# Swapping side chains in an antibody against a DUF952 protein

A glutamate sits on a loop of the target, a DUF952 domain-containing protein from the Terrabacteria group, just after a cysteine and a tyrosine. The antibody Fv facing this loop therefore meets a negative charge beside a largely nonpolar patch. The structures are computed, and every binding outcome is inferred from them rather than measured.

Target: MILHITTAAEWAAAQALGDYHLDTLDSEGFIHCSTPEQVLGPANALYRGRTGLVLLVIAPARLSSPLVYEDCYEAGETFPHIYGPLNLDAVTQVVPFPPRPDGTFQLPPDLGHSDGQSRLPHSGV

Starting design: VH: EVQLVQSGAEVKKPGESLKISCKGSGYTRNVLGGGWVRQMPGKGLEWMGLIRPDNLRPEYSPSFQGQVTISADKSITTAYLQWSSLKASDTAMYYCARKQRDGDEYYYSWGQGTLVTVSS VL: DIVMTQTPLSSPVTLGQPASISCRSSQSVLNFLGKDMLSWLQQRPGQPPRLLIYEASNRASGVPDRFSGSGAGTDFTLKISRVEAEDVGVYYCMQSRPFRYTFGGGTKVEIK

Computed backbone of the complex, before any changes:
Amino acid sequence: MILHITTAAEWAAAQALGDYHLDTLDSEGFIHCSTPEQVLGPANALYRGRTGLVLLVIAPARLSSPLVYEDCYEAGETFPHIYGPLNLDAVTQVVPFPPRPDGTFQLPPDLGHSDGQSRLPHSGV
Amino acid sequence: EVQLVQSGAEVKKPGESLKISCKGSGYTRNVLGGGWVRQMPGKGLEWMGLIRPDNLRPEYSPSFQGQVTISADKSITTAYLQWSSLKASDTAMYYCARKQRDGDEYYYSWGQGTLVTVSS
Amino acid sequence: DIVMTQTPLSSPVTLGQPASISCRSSQSVLNFLGKDMLSWLQQRPGQPPRLLIYEASNRASGVPDRFSGSGAGTDFTLKISRVEAEDVGVYYCMQSRPFRYTFGGGTKVEIK
Repeated sequence: MILHITTAAEWAAAQALGDYHLDTLDSEGFIHCSTPEQVLGPANALYRGRTGLVLLVIAPARLSSPLVYEDCYEAGETFPHIYGPLNLDAVTQVVPFPPRPDGTFQLPPDLGHSDGQSRLPHSGV
Repeated sequence: EVQLVQSGAEVKKPGESLKISCKGSGYTRNVLGGGWVRQMPGKGLEWMGLIRPDNLRPEYSPSFQGQVTISADKSITTAYLQWSSLKASDTAMYYCARKQRDGDEYYYSWGQGTLVTVSS
Repeated sequence: DIVMTQTPLSSPVTLGQPASISCRSSQSVLNFLGKDMLSWLQQRPGQPPRLLIYEASNRASGVPDRFSGSGAGTDFTLKISRVEAEDVGVYYCMQSRPFRYTFGGGTKVEIK
């Protein structure tokens, strides 16, 4: 699975219009996404203390636009990018994503349950 | 550090084609992307576009889209800038730049420049 | 595209005195990880550009500590604490948000 941070208002507008389209798609040519292991980096860097957010849980196999993993951020790791509009039927779950009292975020506890294993693996091996 | 070595100066006539090159060499392996910069005589720097190393797709600045072709050959770490039909207004210095990672640091390395002169 | 506006256009400076160069972007240069993708380049006469500062405030390797970068978001400053003769040249800010990078118009630093 891959995740996209957006507002509840933007998601509601997308449902009314029939597709999801962002200013960053127009200005940069892709929609920014993260894996579950990655999502807290952007969340805490860009959205600290911000309310009204949701996570879109996206099934890559359902995407109509190209999905590319690339390092555009000088991070030493690749991030998933959707090169085109996000078709709504690729979104399998929409999860509230509130900040903690200190403004930071944590991965929602129910995220991994609908798509199999949690994306918070405690592999001691 | 990566050293970027560009092909030599070119003197051309309008209407001729041209392909210039930028070859990366050195011991750091993490040369991320190839970019091209134009500097017209007496003017500032203009970003033309880049080639992404993972899929070899070019990304162009709007004013250069359709005006040039940016490409690369991963096997020899060479990036290219091409014109199918040169104009006198293409007379400029052309620099290549690449992102480089050395440990935890990122920076651009720059080639020495290729002077292209297009005149009748 | 993000427009980068530099001031001043020219900065004549007495040797040993400070210089300050401003760069303003039309939009935030923060990337998806919250890093300011703002670089400062130096171009000495007859030479290719050289990276001085990356991510707004980090000096590149081998750059003297008299060069410092500051700022965030849309407003950035390059300072040279004590200008030396070798600092003569044109200074550019550059934003590098993927994938449409842009340069400022340049600031010429010269000894008066």

Binder residues carry H: for the heavy chain or L: for the light chain, while target residues have no prefix. Numbering is sequential along each chain, not by an antibody scheme. Each variant is built on the working design, the best so far.

## L:F32K

The predicted effect of L:F32K on binding is negative. In CDR-L1, L:Phe32 rests against His32, Pro42, Tyr73 and Phe79 of the target, whereas the lysine variant cannot be placed reliably. A flexible, charged side chain is probably a poor substitute among these rings. The phenylalanine stays.

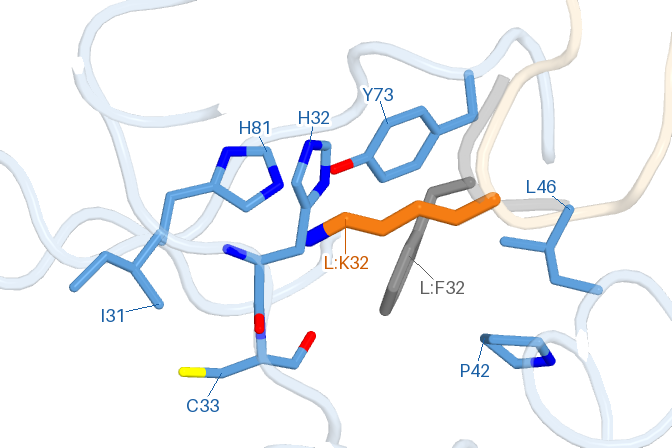
L:F32K laid onto the earlier pose near target His32, Pro42 and Tyr73, with the old side chain gray, the new one orange and target residues blue. Throughout, dashed lines are the polar contacts of just the one model drawn; a bond that most other predictions lack is treated as absent in the text.

## L:R97Y

L:R97Y against the working design gives the variant the advantage in predicted binding. In CDR-L3, L:Arg97 forms a salt bridge with target Glu28; tyrosine both hydrogen-bonds to that glutamate and lies against it.

Elsewhere, H:Tyr106 and L:Ser96 gain hydrogen bonds to Glu74 and L:Leu30 meets Leu46, although L:Phe32 loses Phe79 and L:Phe99 loses Phe30. The benefit may thus come partly from a resettling of the interface. The swap is carried forward.

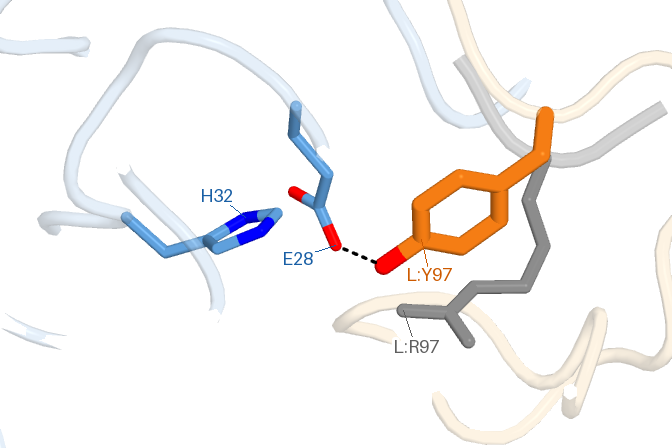
L:R97Y beside target Glu28 and His32.

## L:G34Y

With L:G34Y made to the binder, the computed outcome is a decline in binding. L:Gly34 in CDR-L1 only grazes the target's helical Ala45 and Leu46, and tyrosine leaves the binding geometry uncertain. There may be no room for a ring, or the loop may need glycine's backbone freedom. Glycine is retained.

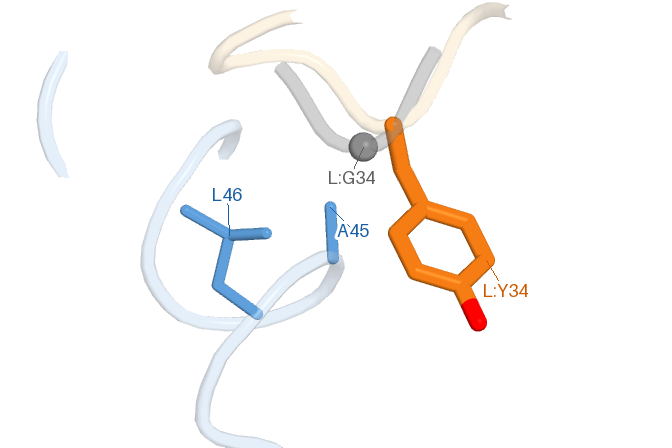
L:G34Y near target Ala45 and Leu46.

## L:F32W

Variant L:F32W is modelled as a compromised binder. Phenylalanine fits against target His32, Pro42 and Tyr73, but tryptophan yields no dependable complex. Aromatic character alone seems insufficient, perhaps because the larger ring system overfills the space. The swap is dropped.

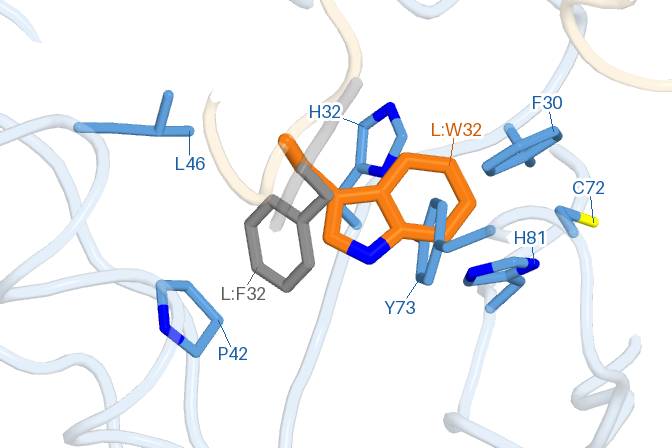
L:F32W overlaid on the earlier pose, with target His32, Pro42 and Tyr73.

## H:R29K/L:N31S/L:F32Y/L:P98Q

The expected effect of H:R29K/L:N31S/L:F32Y/L:P98Q on affinity is strongly detrimental. H:Arg29 in CDR-H1 has no consistent target partner, but the other positions do. L:Asn31 leans on Tyr73 and hydrogen-bonds to its backbone, L:Phe32 sits among the target's rings, and L:Pro98 contacts Cys72.

The variant has no trustworthy placement, and no single swap can be blamed when all arrive together. None is kept.

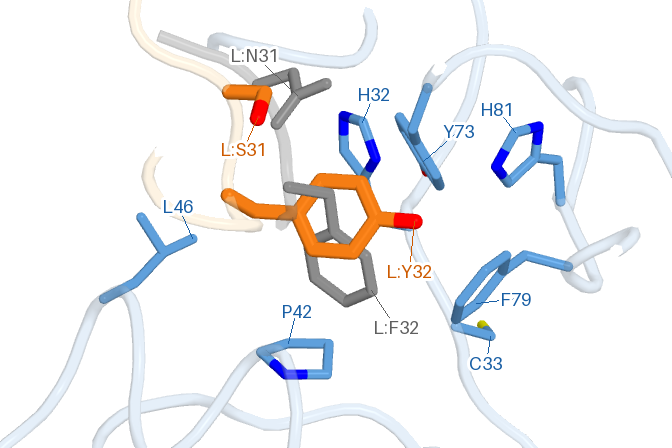
L:F32Y and L:N31S laid onto the earlier pose near target His32, Pro42 and Tyr73.

## L:P98E

The effect of L:P98E on computed binding is strongly negative. L:Pro98 in CDR-L3 lies against target Cys72, while the glutamate variant finds no convincing arrangement. A carboxylate here would plausibly be repelled by Glu28 and poorly solvated beside Phe30 and Cys72. The working design is unchanged.

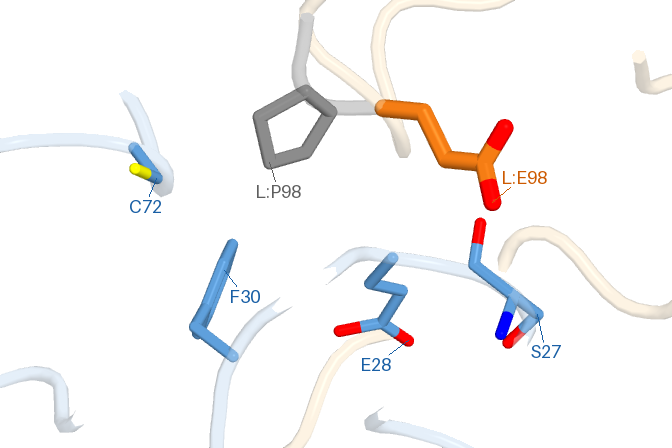
L:P98E overlaid on the earlier pose beside target Glu28, Phe30 and Cys72.

## L:F32T

Comparing L:F32T with the working design gives the working design a large advantage in predicted binding. The threonine variant cannot be positioned with confidence. Its short, branched side chain probably cannot span His32, Pro42 and Tyr73 as the phenyl ring does, and the swap is set aside.

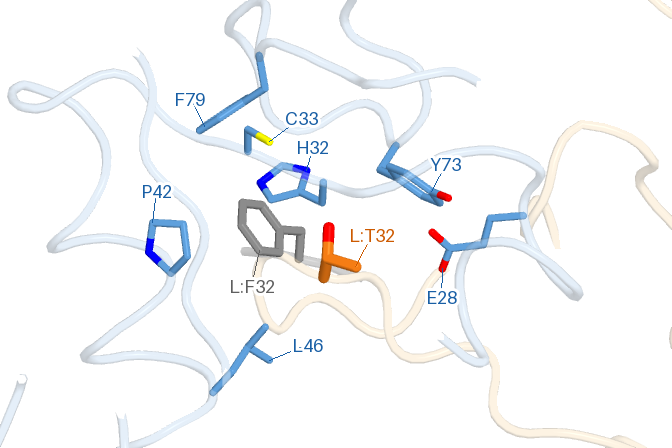
L:F32T among target His32, Pro42 and Tyr73.

## H:K99S

The binder receives H:K99S, and the modelled outcome for binding is an improvement. In CDR-H3, H:Lys99 lies along target Glu74 and forms a salt bridge with it. Serine offers a hydrogen bond instead, and L:Asn31 loses its bond to the Tyr73 backbone.

A salt bridge does not always repay the cost of burying a charge and immobilizing a long side chain. A compact hydroxyl may simply fit this crowded spot better. Serine joins the working design.

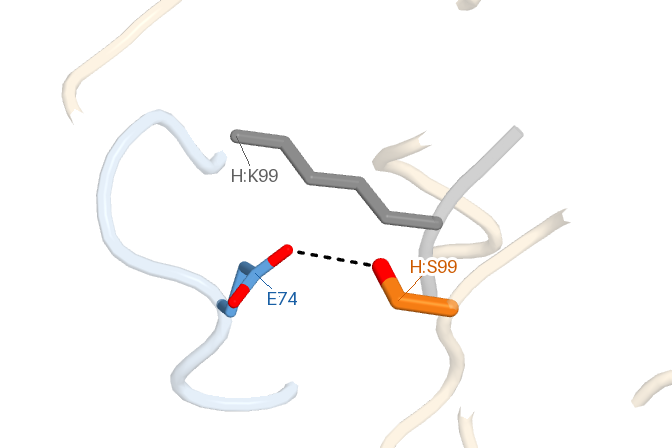
H:K99S next to target Glu74.

## L:N31S

Variant L:N31S behaves in the prediction as an improved binder. Both asparagine and serine rest against target Tyr73 from CDR-L1, so the contacts do not explain the gain. With its backbone hydrogen bond already gone, asparagine may have had little to lose. The swap is adopted.

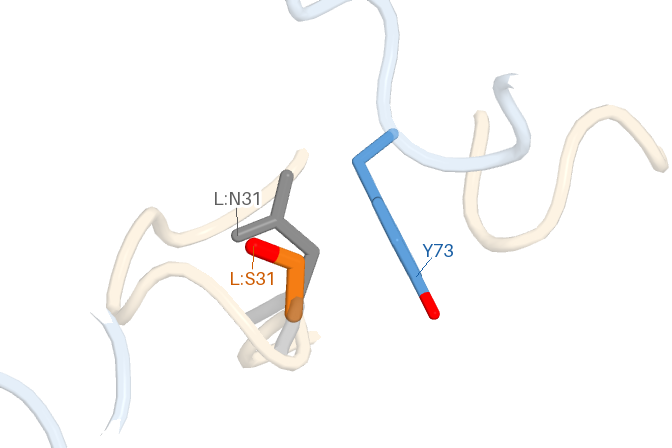
L:N31S beside target Tyr73.

## H:S99H

For affinity, H:S99H is expected to be detrimental. Histidine preserves serine's hydrogen bond to target Glu74 and adds packing, while H:Arg52 gains a bond to Tyr83 and H:Arg101 reaches Ala75. However, L:Tyr101 loses its hydrogen bond to Glu74, and L:Tyr97 parts from Tyr73.

Serine has now outranked both lysine and histidine, suggesting that bulk here disturbs the groups around Glu74. Serine stays.

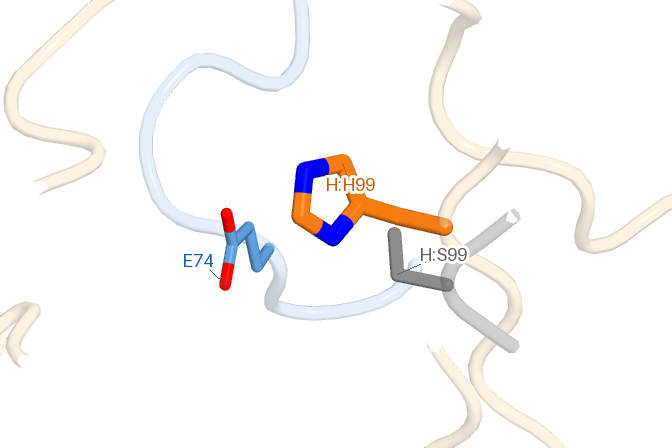
H:S99H next to target Glu74.

## H:L32I/H:R52Q/L:L30I/L:S31T

The predicted effect of H:L32I/H:R52Q/L:L30I/L:S31T on binding is negative. The isoleucines only brush Glu74 and Leu46, where H:Leu32 and L:Leu30 respectively sat snugly. In CDR-H2, glutamine gives up the salt bridge from H:Arg52 to Glu70. L:Thr31 keeps contact with Tyr73, though L:Tyr97 loses it, and H:Asp54 picks up Thr78.

Looser packing and the missing charge pair could both contribute, but their shares cannot be separated. The set is discarded.

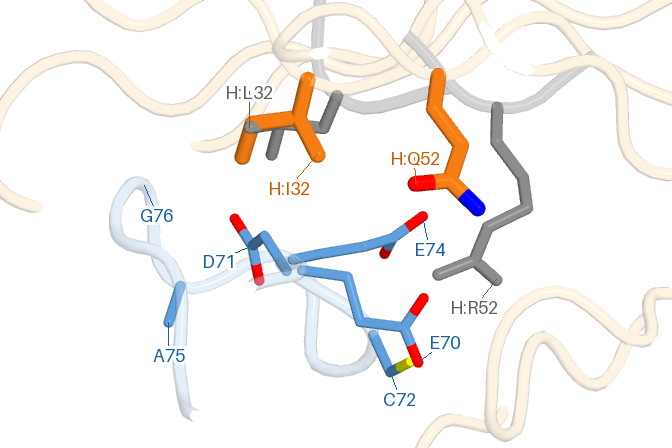
H:L32I and H:R52Q along the target segment from Glu70 to Gly76.

## L:P98L

Between L:P98L and the working design, computed binding favors the variant. Proline touches only Cys72, whereas leucine reaches Glu28, Phe30 and Tyr73 as well. L:Leu33 also gains Ala75, while L:Tyr97 leaves Tyr73.

A larger hydrocarbon side chain probably covers this mostly nonpolar patch more fully, which also fits glutamate's poor showing here. Leucine is carried forward.

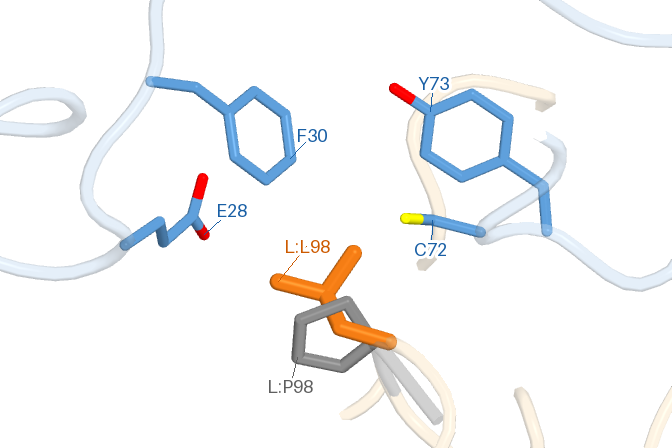
L:P98L with target Glu28, Phe30, Cys72 and Tyr73.

## H:D54K

After the swap H:D54K, predicted binding shows essentially no change. H:Asp54 in CDR-H2 lies against Glu70 and hydrogen-bonds to the Asp71 backbone; lysine merely skims Tyr69. L:Ser96 gains a bond to Glu74 as H:Ser99 loses one, and L:Leu33 leaves Ala75.

A more suitable charge near the acidic target residues may offset the lost contacts. The swap is not adopted.

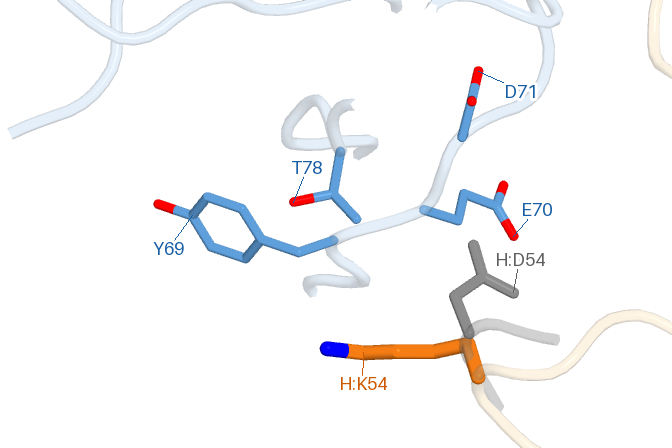
H:D54K near target Tyr69, Glu70, Asp71 and Thr78.

## L:F32S

Variant L:F32S is predicted to be a severely compromised binder. No reliable complex emerges once serine replaces the ring that meets His32, Pro42 and Tyr73. As with threonine, a small polar side chain probably leaves this space unfilled. Phenylalanine remains.

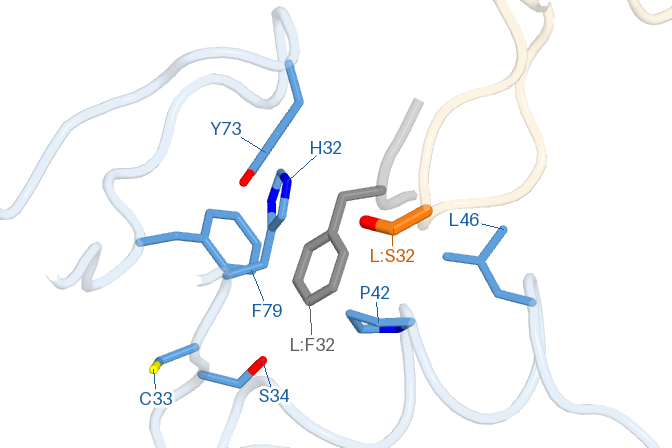
L:F32S laid onto the earlier pose among target His32, Pro42 and Tyr73.

## H:G34S/H:D54Q/L:S31N/L:M37R

The expected effect of H:G34S/H:D54Q/L:S31N/L:M37R on affinity is beneficial. In CDR-L1, L:Arg37 keeps methionine's packing against Glu74 and adds a salt bridge. L:Asn31 rests on Tyr73, whereas serine by now only grazes Leu46. H:Gln54 trades aspartate's closer contacts for glancing ones with Glu70, Asp71 and Thr78, and neither H:Gly34 nor H:Ser34 steadily engages the target. L:Ser96 gains a bond to Glu74, and L:Leu33 loses Ala75.

The new salt bridge is an attractive explanation, but no variant isolates it. All four swaps are kept.

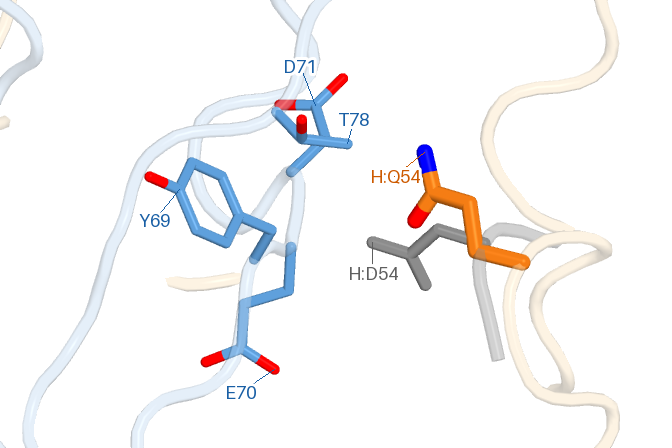
H:D54Q near target Tyr69, Glu70, Asp71 and Thr78.

## L:Y97F

The modelled effect of L:Y97F on binding is about neutral. Phenylalanine still lies against target Glu28 but cannot make tyrosine's hydrogen bond. This suggests that the ring, more than the hydroxyl, accounts for tyrosine's advantage over arginine. The working design keeps tyrosine.

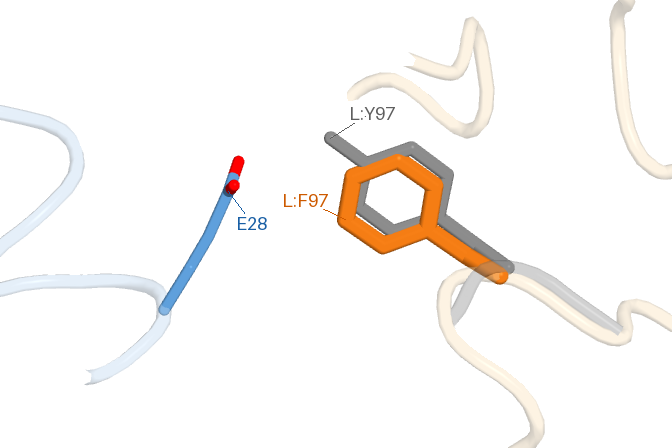
L:Y97F beside target Glu28.

## What this target wants from a binder

The best design overall carries H:G34S/H:D54Q/H:K99S/L:M37R/L:R97Y/L:P98L, with L:Asn31 as at the start. Its predicted binding is far better than the starting design's, and its interface is modelled with confidence.

Final design: VH: EVQLVQSGAEVKKPGESLKISCKGSGYTRNVLGSGWVRQMPGKGLEWMGLIRPQNLRPEYSPSFQGQVTISADKSITTAYLQWSSLKASDTAMYYCARSQRDGDEYYYSWGQGTLVTVSS VL: DIVMTQTPLSSPVTLGQPASISCRSSQSVLNFLGKDRLSWLQQRPGQPPRLLIYEASNRASGVPDRFSGSGAGTDFTLKISRVEAEDVGVYYCMQSYLFRYTFGGGTKVEIK

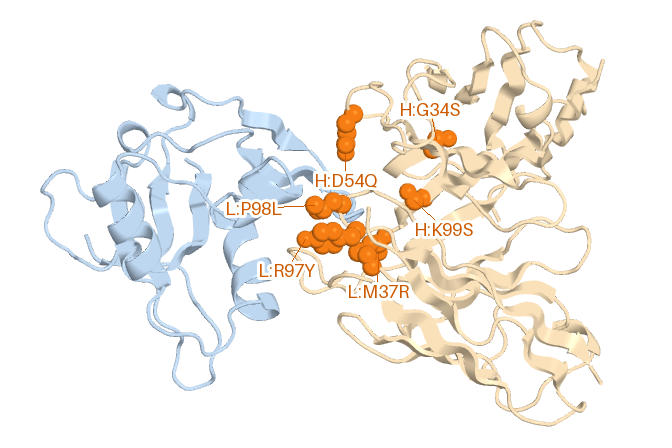
The final complex, with the target pale blue, the binder pale orange and side chains that differ from the start as orange spheres.

The predictions favor close nonpolar packing around target Tyr73. L:Phe32 outranks smaller, larger and charged replacements, and works beside L:Leu33 against Pro42 and Tyr73. In CDR-L3, the preference is for leucine at L:98, next to L:Phe99, and an aromatic ring at L:97 facing Glu28.

They also favor surrounding target Glu74 with hydrogen-bond donors. In the best design, a small H:Ser99 shares this task with H:Tyr106, L:Ser96 and L:Tyr101, while L:Arg37 supplies the opposite charge and H:Arg101 bonds to the backbone. H:Arg52 pairs with Glu70, though its contribution is not tested alone, and H:54 appears tolerant of either charge.

The predictions argue against replacing L:Phe32, placing a bulky ring at L:34, putting an acid at L:98, or crowding H:99 with a large side chain.